# Substitutions in a nanobody against a LytR/AlgR family response regulator

The target is a LytR/AlgR family response regulator transcription factor from Cytophagales, possibly just one domain of it.

Target sequence: MKYTYVIVDDDEAFVTLLKHQLSFFDDLEFLESYGRTISAATGIERLKPDIIFLDMEVDILTGLDILKVVHPKSKIIVISNSMAYQEEADALGVHDYIQKPIESLDRLRESVDRIATS

Starting nanobody: QVQLQESGGGLVQSGGSLRLSCAASRNGVSLDAVGWYRQAPGNQRELVASIAGYDTTNYVDSVKGRFTISRDIAENTVYLQMNSLNPEDTAVYYCKGIKDEGGVEDSYWGKGTQVTVSS

Folding the sequences together gives this model.
């Protein structure tokens, strides 16, 4: 079974690298990426992905603002340069919080594997 | 059609080194990312190292510090340098290449090369 995912991050280079790294995961299927919060909110409602890889600093709104507006059923994996949003993310029930840069394939693999047990 | 070919496997004593190569067929196809997997008998195939873009590398913890993935863009070849080998590294090693054209990804597998580490 493949989990579908989207990426919400305005750093196009990071989006490309993350997408390519995740392509080595046989249980994931990429749907779309969004560099703007409004596009992300609309796309999440339309695509209903299983997983959202979410940057906290996208454009003028935070990634958490998207979650507060859309209320998706997706599993949220935050990937961010900053730990400043961790407490708020935890309160919203995000699945995982990973600080950039992603330093280990095991860290990503473990995060995705836990989706099956949660 | 793009075909990947691994080479450089073989038999080596514990503590030794091998360098694996993964080369794409000609025609100027450059891969956007390459991953090395290994599969020991009776186990699932596991990703152990990847390189994306120019030099963005990642490893599983069990090989970090011992294995180095690198690429030679001019030769269109990706290498896996394996140092300090131990018997638990014994496996068939496969490369997988990703080609991304405008958001459309194709993937290609190599046929595998055997690495055997004796004690």
């Amino acid at each position: 079974m493949k989990y579908t995912y989207v990426i919400v991050d305005d750093d196009e280079a990071f989006v490309t690298l993350l997408k390519h790294q995740l392509s080595f995961f046989d249980d994931l299927e990429f749907l779309e990426s969004y560099g703007r919060t409004i596009s992300a909110a609309t796309g999440i409602e339309r695509l209903k992905p299983d997983i959202i890889f979410l940057d906290m600093e996208v454009d003028i709104l935070t990634g958490l603002d998207i979650l507060k507006v859309v209320h998706p059923k997706s599993k949220i994996i935050v990937i961010s340069n900053s730990m400043a949003y961790q407490e708020e993310a935890d309160a919203l029930g995000v699945h995982d919080y990973i600080q950039k840069p992603i330093e280990s394939l095991d860290r990503l693999r473990e995060s995705v594997d836990r989706i099956a047990t949660s | 059609q793009v075909q990947l070919q691994e080479s450089g496997g073989g038999l080596v004593q514990s503590g030794g080194s091998l360098r694996l190569s993964c080369a794409a067929s000609r025609n100027g196809v450059s891969l956007d990312a390459v991953g090395w997997y290994r599969q020991a008998p009776g186990n699932q195939r596991e990703l152990v190292a990847s390189i994306a873009g120019y030099d963005t590398t990642n490893y599983v913890d069990s090989v970090k510090g011992r294995f180095t993935i690198s690429r030679d863009i001019a030769e269109n070849t990706v290498y896996l340098q394996m140092n300090s080998l131990n018997p638990e590294d014994t496996a068939v090693y496969y490369c997988k290449g990703i080609k991304d054209e405008g958001g459309v990804e194709d993937s290609y597998w190599g046929k595998g090369t055997q690495v055997t580490v004796s004690s």

Every structure here is predicted and every binding outcome is inferred from those predictions, not measured.

## Step 1: Asp100→Asn

Predicted affinity is badly compromised by Asp100→Asn in the binder's CDR3 (numbering is sequential along each chain, not an antibody scheme). Asp100 forms a salt bridge with target Lys19, and both hydrogen-bonds to and rests against target His20. Asparagine is nearly the same shape but neutral, and the variant has no reliable pose, which suggests that the charge matters. The starting design is kept.

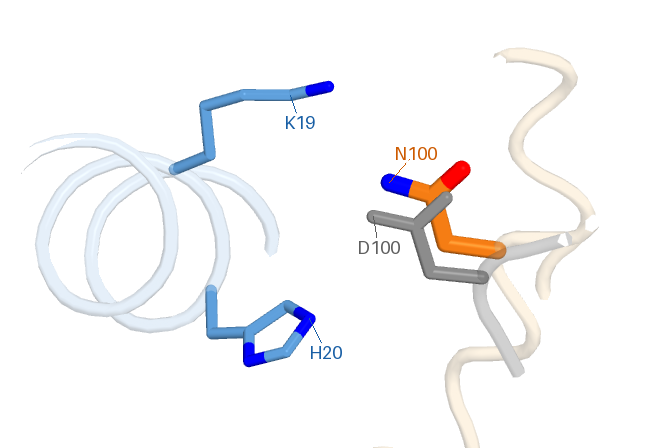
Asp100→Asn beside target Lys19 and His20, with the old side chain gray, the new one orange and target residues blue. Dashes in these pictures mark polar contacts in a single prediction; the description keeps to bonds found in a majority of the models.

## Step 2: Ala52→Tyr

Once Ala52→Tyr is made, the modelled interaction is severely undermined. Ala52, in CDR2, only grazes target Leu17 and His20. With tyrosine there is no dependable complex to inspect, but a large, rigid ring may simply not fit beside this helix. Alanine stays.

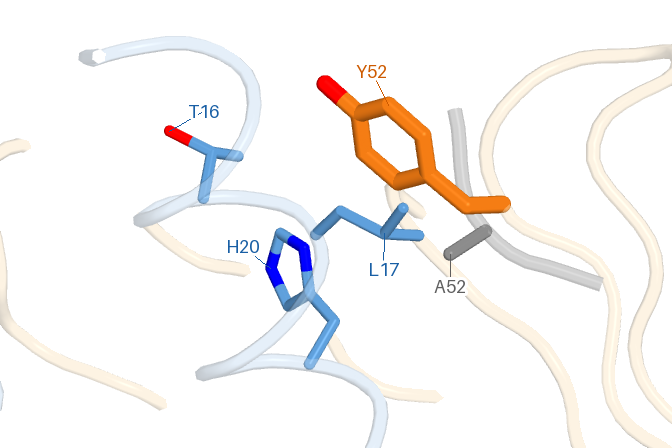
Ala52→Tyr with target Thr16, Leu17 and His20.

## Step 3: Gly35→Val and Asn58→Lys

With Gly35→Val and Asn58→Lys, the binder is predicted to be far looser than the best design so far. Gly35 in CDR1 lightly touches target Phe24, while Asn58 in CDR2 lies against target Leu105. The variant cannot be placed with confidence. Valine could crowd the ring, or lysine could bring charge to a greasy patch, and the pair doesn't tell us which. Both are dropped.

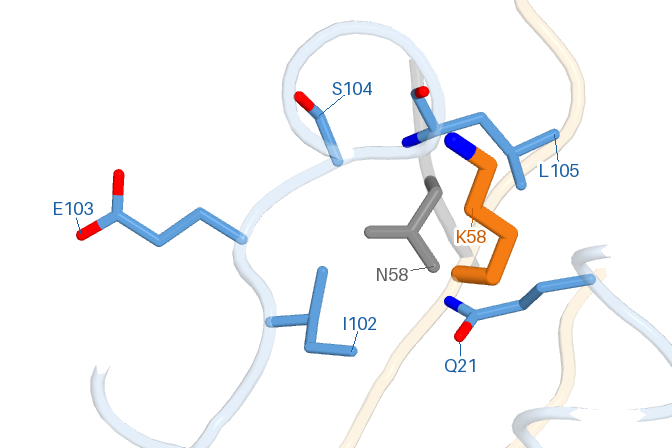
Asn58→Lys with target Gln21 and Ile102 through Leu105.

## Step 4: Gly35→His and Asp100→Gly

In predicted binding, the variant with Gly35→His and Asp100→Gly falls far short of the best design so far. No convincing pose emerges. Histidine adds bulk near target Phe24, and glycine removes the carboxylate that engages target Lys19 and His20. Given step 1, that loss might be enough, so the histidine can't be judged separately. Neither is kept.

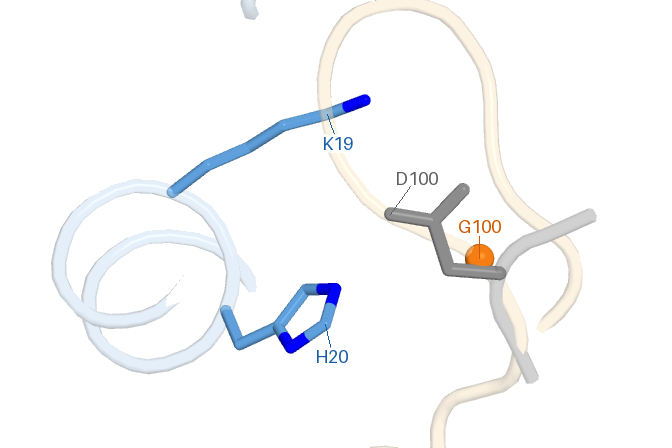
Asp100→Gly laid onto the earlier design's pose, near target Lys19 and His20.

## Step 5: Glu105→Met

Predicted affinity is essentially unaltered by Glu105→Met in CDR3. The binder's glutamate leans on target Lys19 and hydrogen-bonds to target Ser23, and methionine keeps only the packing. Elsewhere, binder Gly103 loses its backbone hydrogen bond to target Lys19, while binder Asn58 gains one to the backbone of target Ile102. The glutamate's charge looks dispensable, but the substitution isn't carried forward.

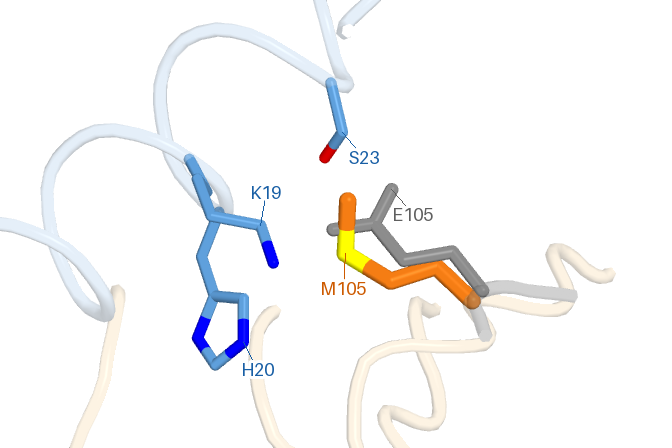
Glu105→Met with target Lys19, His20 and Ser23.

## Step 6: Gly53→Ala

After Gly53→Ala in CDR2, the computed interaction is preserved at about the same level. Glycine just brushes target Leu17, whereas alanine makes a backbone hydrogen bond to target His20. Binder Ala52 and Tyr54 now pack against target His20 and Ala13, respectively, and binder Asn58 bonds to the backbone of target Ile102.

In exchange, target His20 loses its packing with binder Asp32 and its hydrogen bond with binder Asp100, and binder Lys96 comes off target Phe24. The gains and losses seem to cancel, and glycine stays.

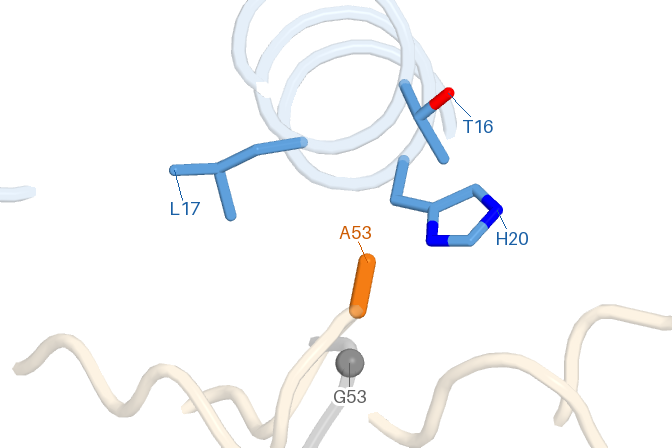
Gly53→Ala with target Thr16, Leu17 and His20.

## Step 7: Ser50→Trp and Gly103→Ser

Ser50→Trp with Gly103→Ser is expected to give a much looser binder. Ser50 in CDR2 sits against target Phe24, and the backbone of Gly103 in CDR3 bonds to target Lys19. The variant has no trustworthy pose. Tryptophan may take up room the target's ring needs, or serine may disturb a loop shape that relies on glycine. The pair is discarded.

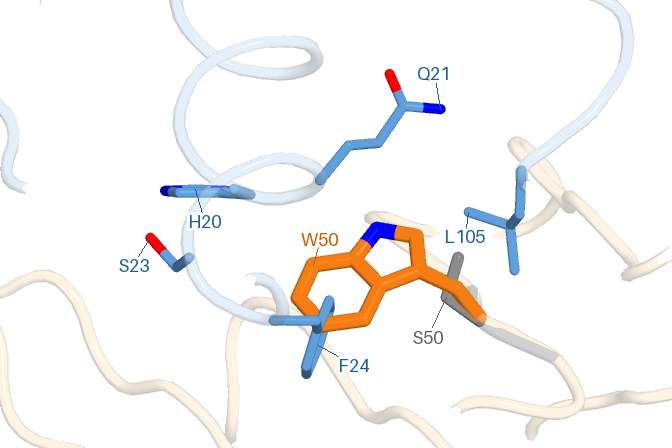
Ser50→Trp laid onto the earlier design's pose, with target His20, Gln21, Ser23, Phe24 and Leu105.

## Step 8: Ser50→Lys and Gly103→Arg

The variant carrying Ser50→Lys and Gly103→Arg greatly underperforms the best design so far in modelled binding. Long, positive side chains replace the small residues next to target Phe24 and Lys19, and the placement again becomes uncertain. Burying the lysine could be costly, and target Lys19 could repel the arginine. These positions only ever change together, so neither can take the blame alone. Both revert.

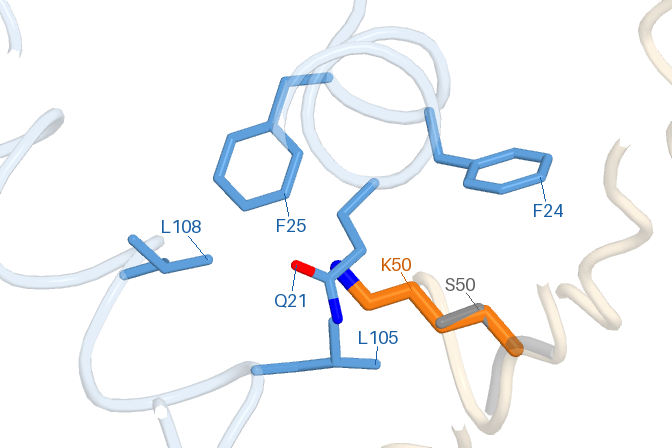
Ser50→Lys laid onto the earlier design's pose, with target Gln21, Phe24, Phe25, Leu105 and Leu108.

## Step 9: Asn58→Phe

Computed affinity drops sharply with Asn58→Phe. Asparagine packs against target Leu105, so a hydrophobic replacement sounds reasonable, yet phenylalanine yields no well-defined complex. The likeliest reading is that a broad, flat ring is too large or awkwardly shaped for this spot. The starting design is still the best so far.

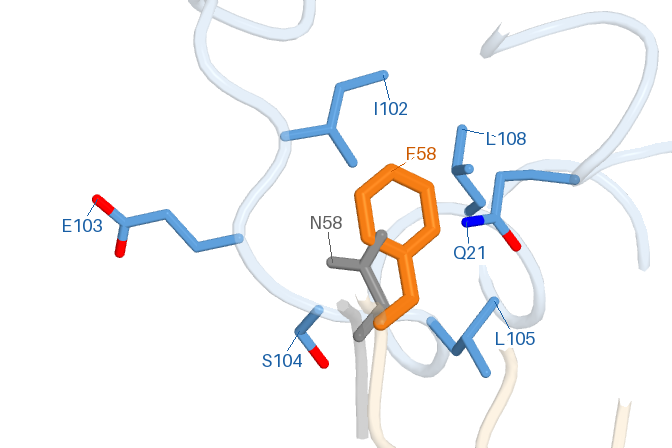
Asn58→Phe with target Gln21, Ile102 through Leu105, and Leu108.

## Step 10: Tyr59→Phe and Glu105→Leu

Once Tyr59→Phe and Glu105→Leu are made, the predicted interaction is strengthened. Binder position 59, in CDR2, loses its hydroxyl but keeps its backbone-to-backbone hydrogen bond with target Leu105. The binder's own new Leu105 gives up glutamate's bond to target Ser23 and packs against target His20 as well as Lys19.

Leucine plausibly suits the lysine's hydrocarbon stem and the histidine's ring. Methionine packed only on the lysine in step 5 and brought no gain, which fits, although neither substitution here is tested alone. Both are carried forward.

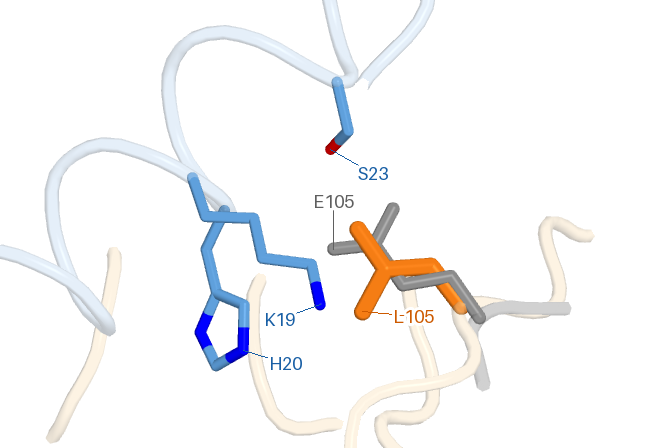
Glu105→Leu with target Lys19, His20 and Ser23.

## Step 11: Ala33→Ser and Ile98→Val

With Ala33→Ser and Ile98→Val, binding is predicted to be on par with the best design so far. In CDR1, serine keeps alanine's packing against target His20 and Phe24 and adds a hydrogen bond to that histidine. In CDR3, the shorter valine still reaches target Phe24 but loses isoleucine's contact with target Ser23. The effects may offset each other or both be small. Neither substitution is adopted.

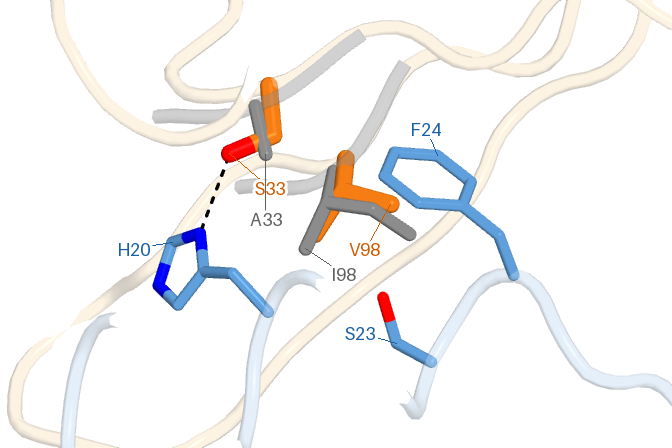
Ala33→Ser and Ile98→Val with target His20, Ser23 and Phe24.

## Step 12: Ala52→Leu

The Ala52→Leu variant outperforms the best design so far in predicted binding. Where alanine hardly reaches target Leu17 and His20, leucine packs against both and against target Gln21, although binder Ala33 loses its contact with the histidine. Compare tyrosine in step 2: there appears to be space here that a branched aliphatic side chain fills well and a long aromatic one does not. Leu52 is carried forward.

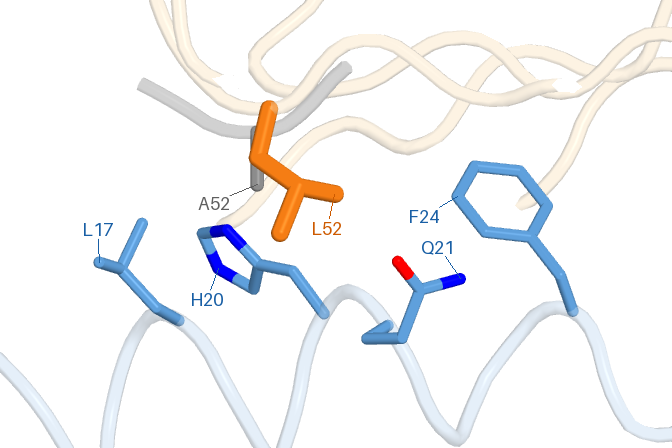
Ala52→Leu with target Leu17, His20, Gln21 and Phe24.

## Step 13: Thr57→Ala

Expected affinity is about unchanged by Thr57→Ala. Neither residue makes lasting contact with the target, a reminder that sitting in CDR2 doesn't guarantee a role at the interface. Threonine stays.

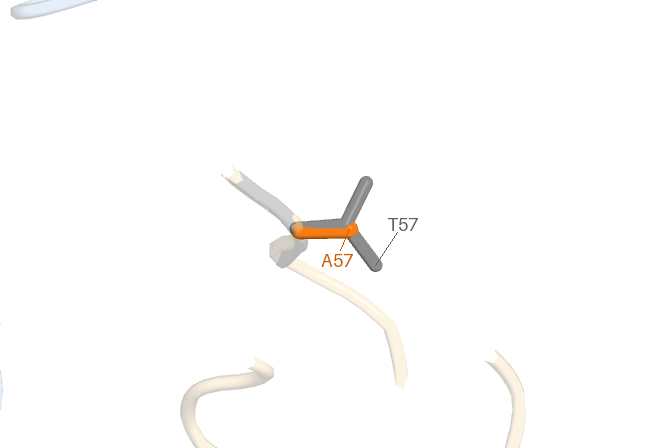
Thr57→Ala, with no target residue near enough to draw.

## Step 14: Asn58→Leu

With Asn58→Leu in place, the modelled interaction is stronger. By now, binder Asn58 hydrogen-bonds to target Gln21 as well as touching target Leu105. Leucine trades that bond for packing across target Gln21, Ile102, Glu103, Ser104 and Leu105, spanning the helix and the neighboring loop. It is nonpolar but branches like asparagine, which may explain why it fits where phenylalanine in step 9 apparently doesn't, though that was in the starting design. Leu58 is carried forward.

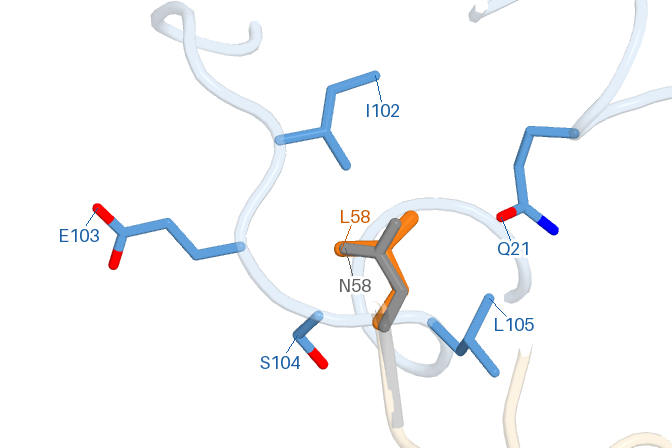
Asn58→Leu with target Gln21 and Ile102 through Leu105.

## Step 15: Phe59→Pro

Phe59→Pro is predicted to leave the binder far looser than the best design so far. The backbone hydrogen bond with target Leu105 survives, but binder Lys64 loses its bond to the backbone of target Glu103. That alone hardly explains so large a drop. Proline may strain the strand, or the missing ring may have supported the nanobody's fold. Phenylalanine is retained.

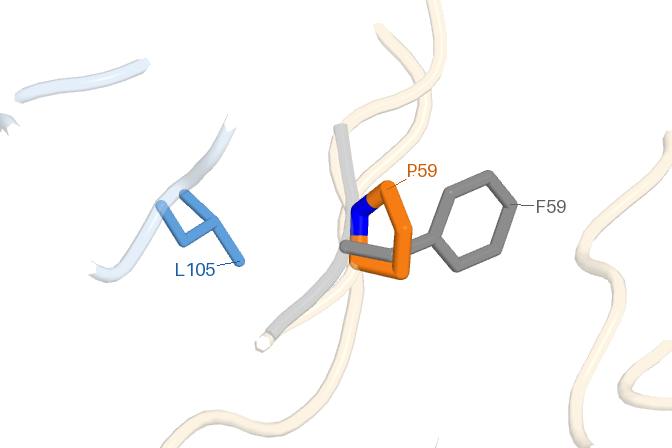
Phe59→Pro with target Leu105.

## Step 16: Gly35→Ser

Computed binding for Gly35→Ser trails far behind the best design so far. Glycine makes only glancing contact with target Phe24, yet even serine leaves no reliable pose. Having no side chain is probably what makes room for the target's ring, which also fits the valine and histidine variants in steps 3 and 4. Glycine stays.

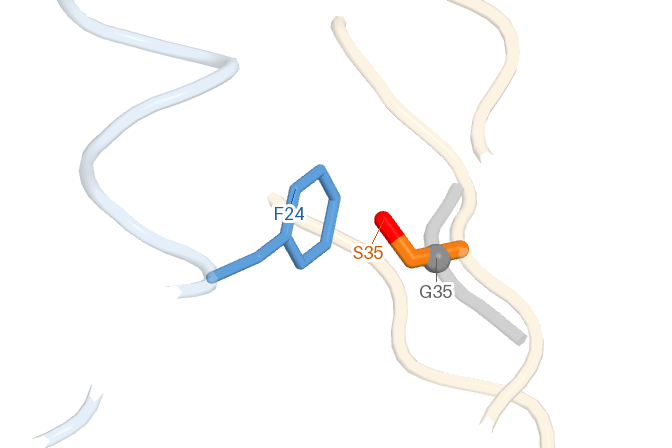
Gly35→Ser laid onto the earlier design's pose, beside target Phe24.

## Step 17: Ala33→Pro and Gly35→Ser

Predicted affinity is heavily compromised by Ala33→Pro with Gly35→Ser. Both positions leave target Phe24 as the binder adopts a different pose, with its Pro33 against target Lys68 and Val69 and its Ser35 skimming that valine. These new contacts evidently don't make up for the old ones. Gly35→Ser already does great damage alone, so the proline's share is unclear. Neither is kept.

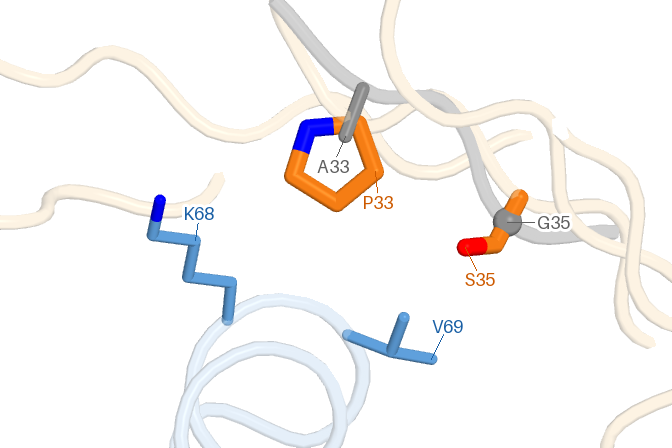
Ala33→Pro and Gly35→Ser near target Lys68 and Val69, with the earlier binder laid onto the variant's pose.

## The resulting design

The best design overall comes from step 14 and carries Ala52→Leu, Asn58→Leu, Tyr59→Phe and Glu105→Leu. It is predicted to bind far better than the starting nanobody, with a confidently modelled interface.

Final sequence: QVQLQESGGGLVQSGGSLRLSCAASRNGVSLDAVGWYRQAPGNQRELVASILGYDTTLFVDSVKGRFTISRDIAENTVYLQMNSLNPEDTAVYYCKGIKDEGGVLDSYWGKGTQVTVSS

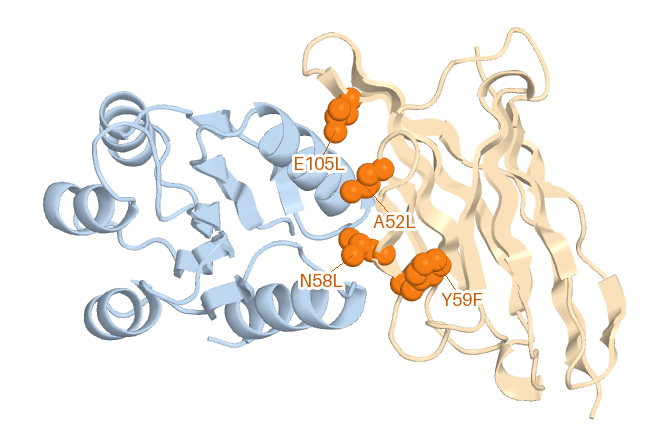
The whole final complex, with the target pale blue, the binder pale orange and side chains that differ from the start as orange spheres.

## What this target wants from a binder

The predictions favor a binder that surrounds target Phe24 without crowding it. Binder Ala33, Tyr37, Leu47, Ser50, Lys96 and Ile98 line that ring, and position 35 does best as glycine. Binder Tyr37 and Lys96 also hydrogen-bond to the target backbone at Phe24 and Ser23, respectively.

Along the same helix, they favor leucine at binder position 52, against target Leu17, His20 and Gln21. Leucine at binder position 105 covers target Lys19 and His20, though its gain is seen only together with Phe59. Binder Asp100 is worth keeping: it still bonds to target His20 in the final model, even though the initial salt bridge no longer appears.

Around target Ile102 through Asp106, the favored arrangement is leucine at binder position 58, a backbone hydrogen bond from Phe59, and framework contacts from Leu47, Val60, Asp61 and Lys64.

The predictions argue against aromatic rings at binder positions 52 and 58, proline at 59, a side chain at 35, a neutral residue at 100, and enlarging 50 and 103 together. Every predicted gain involves a leucine adding packing at a position that already touches the target.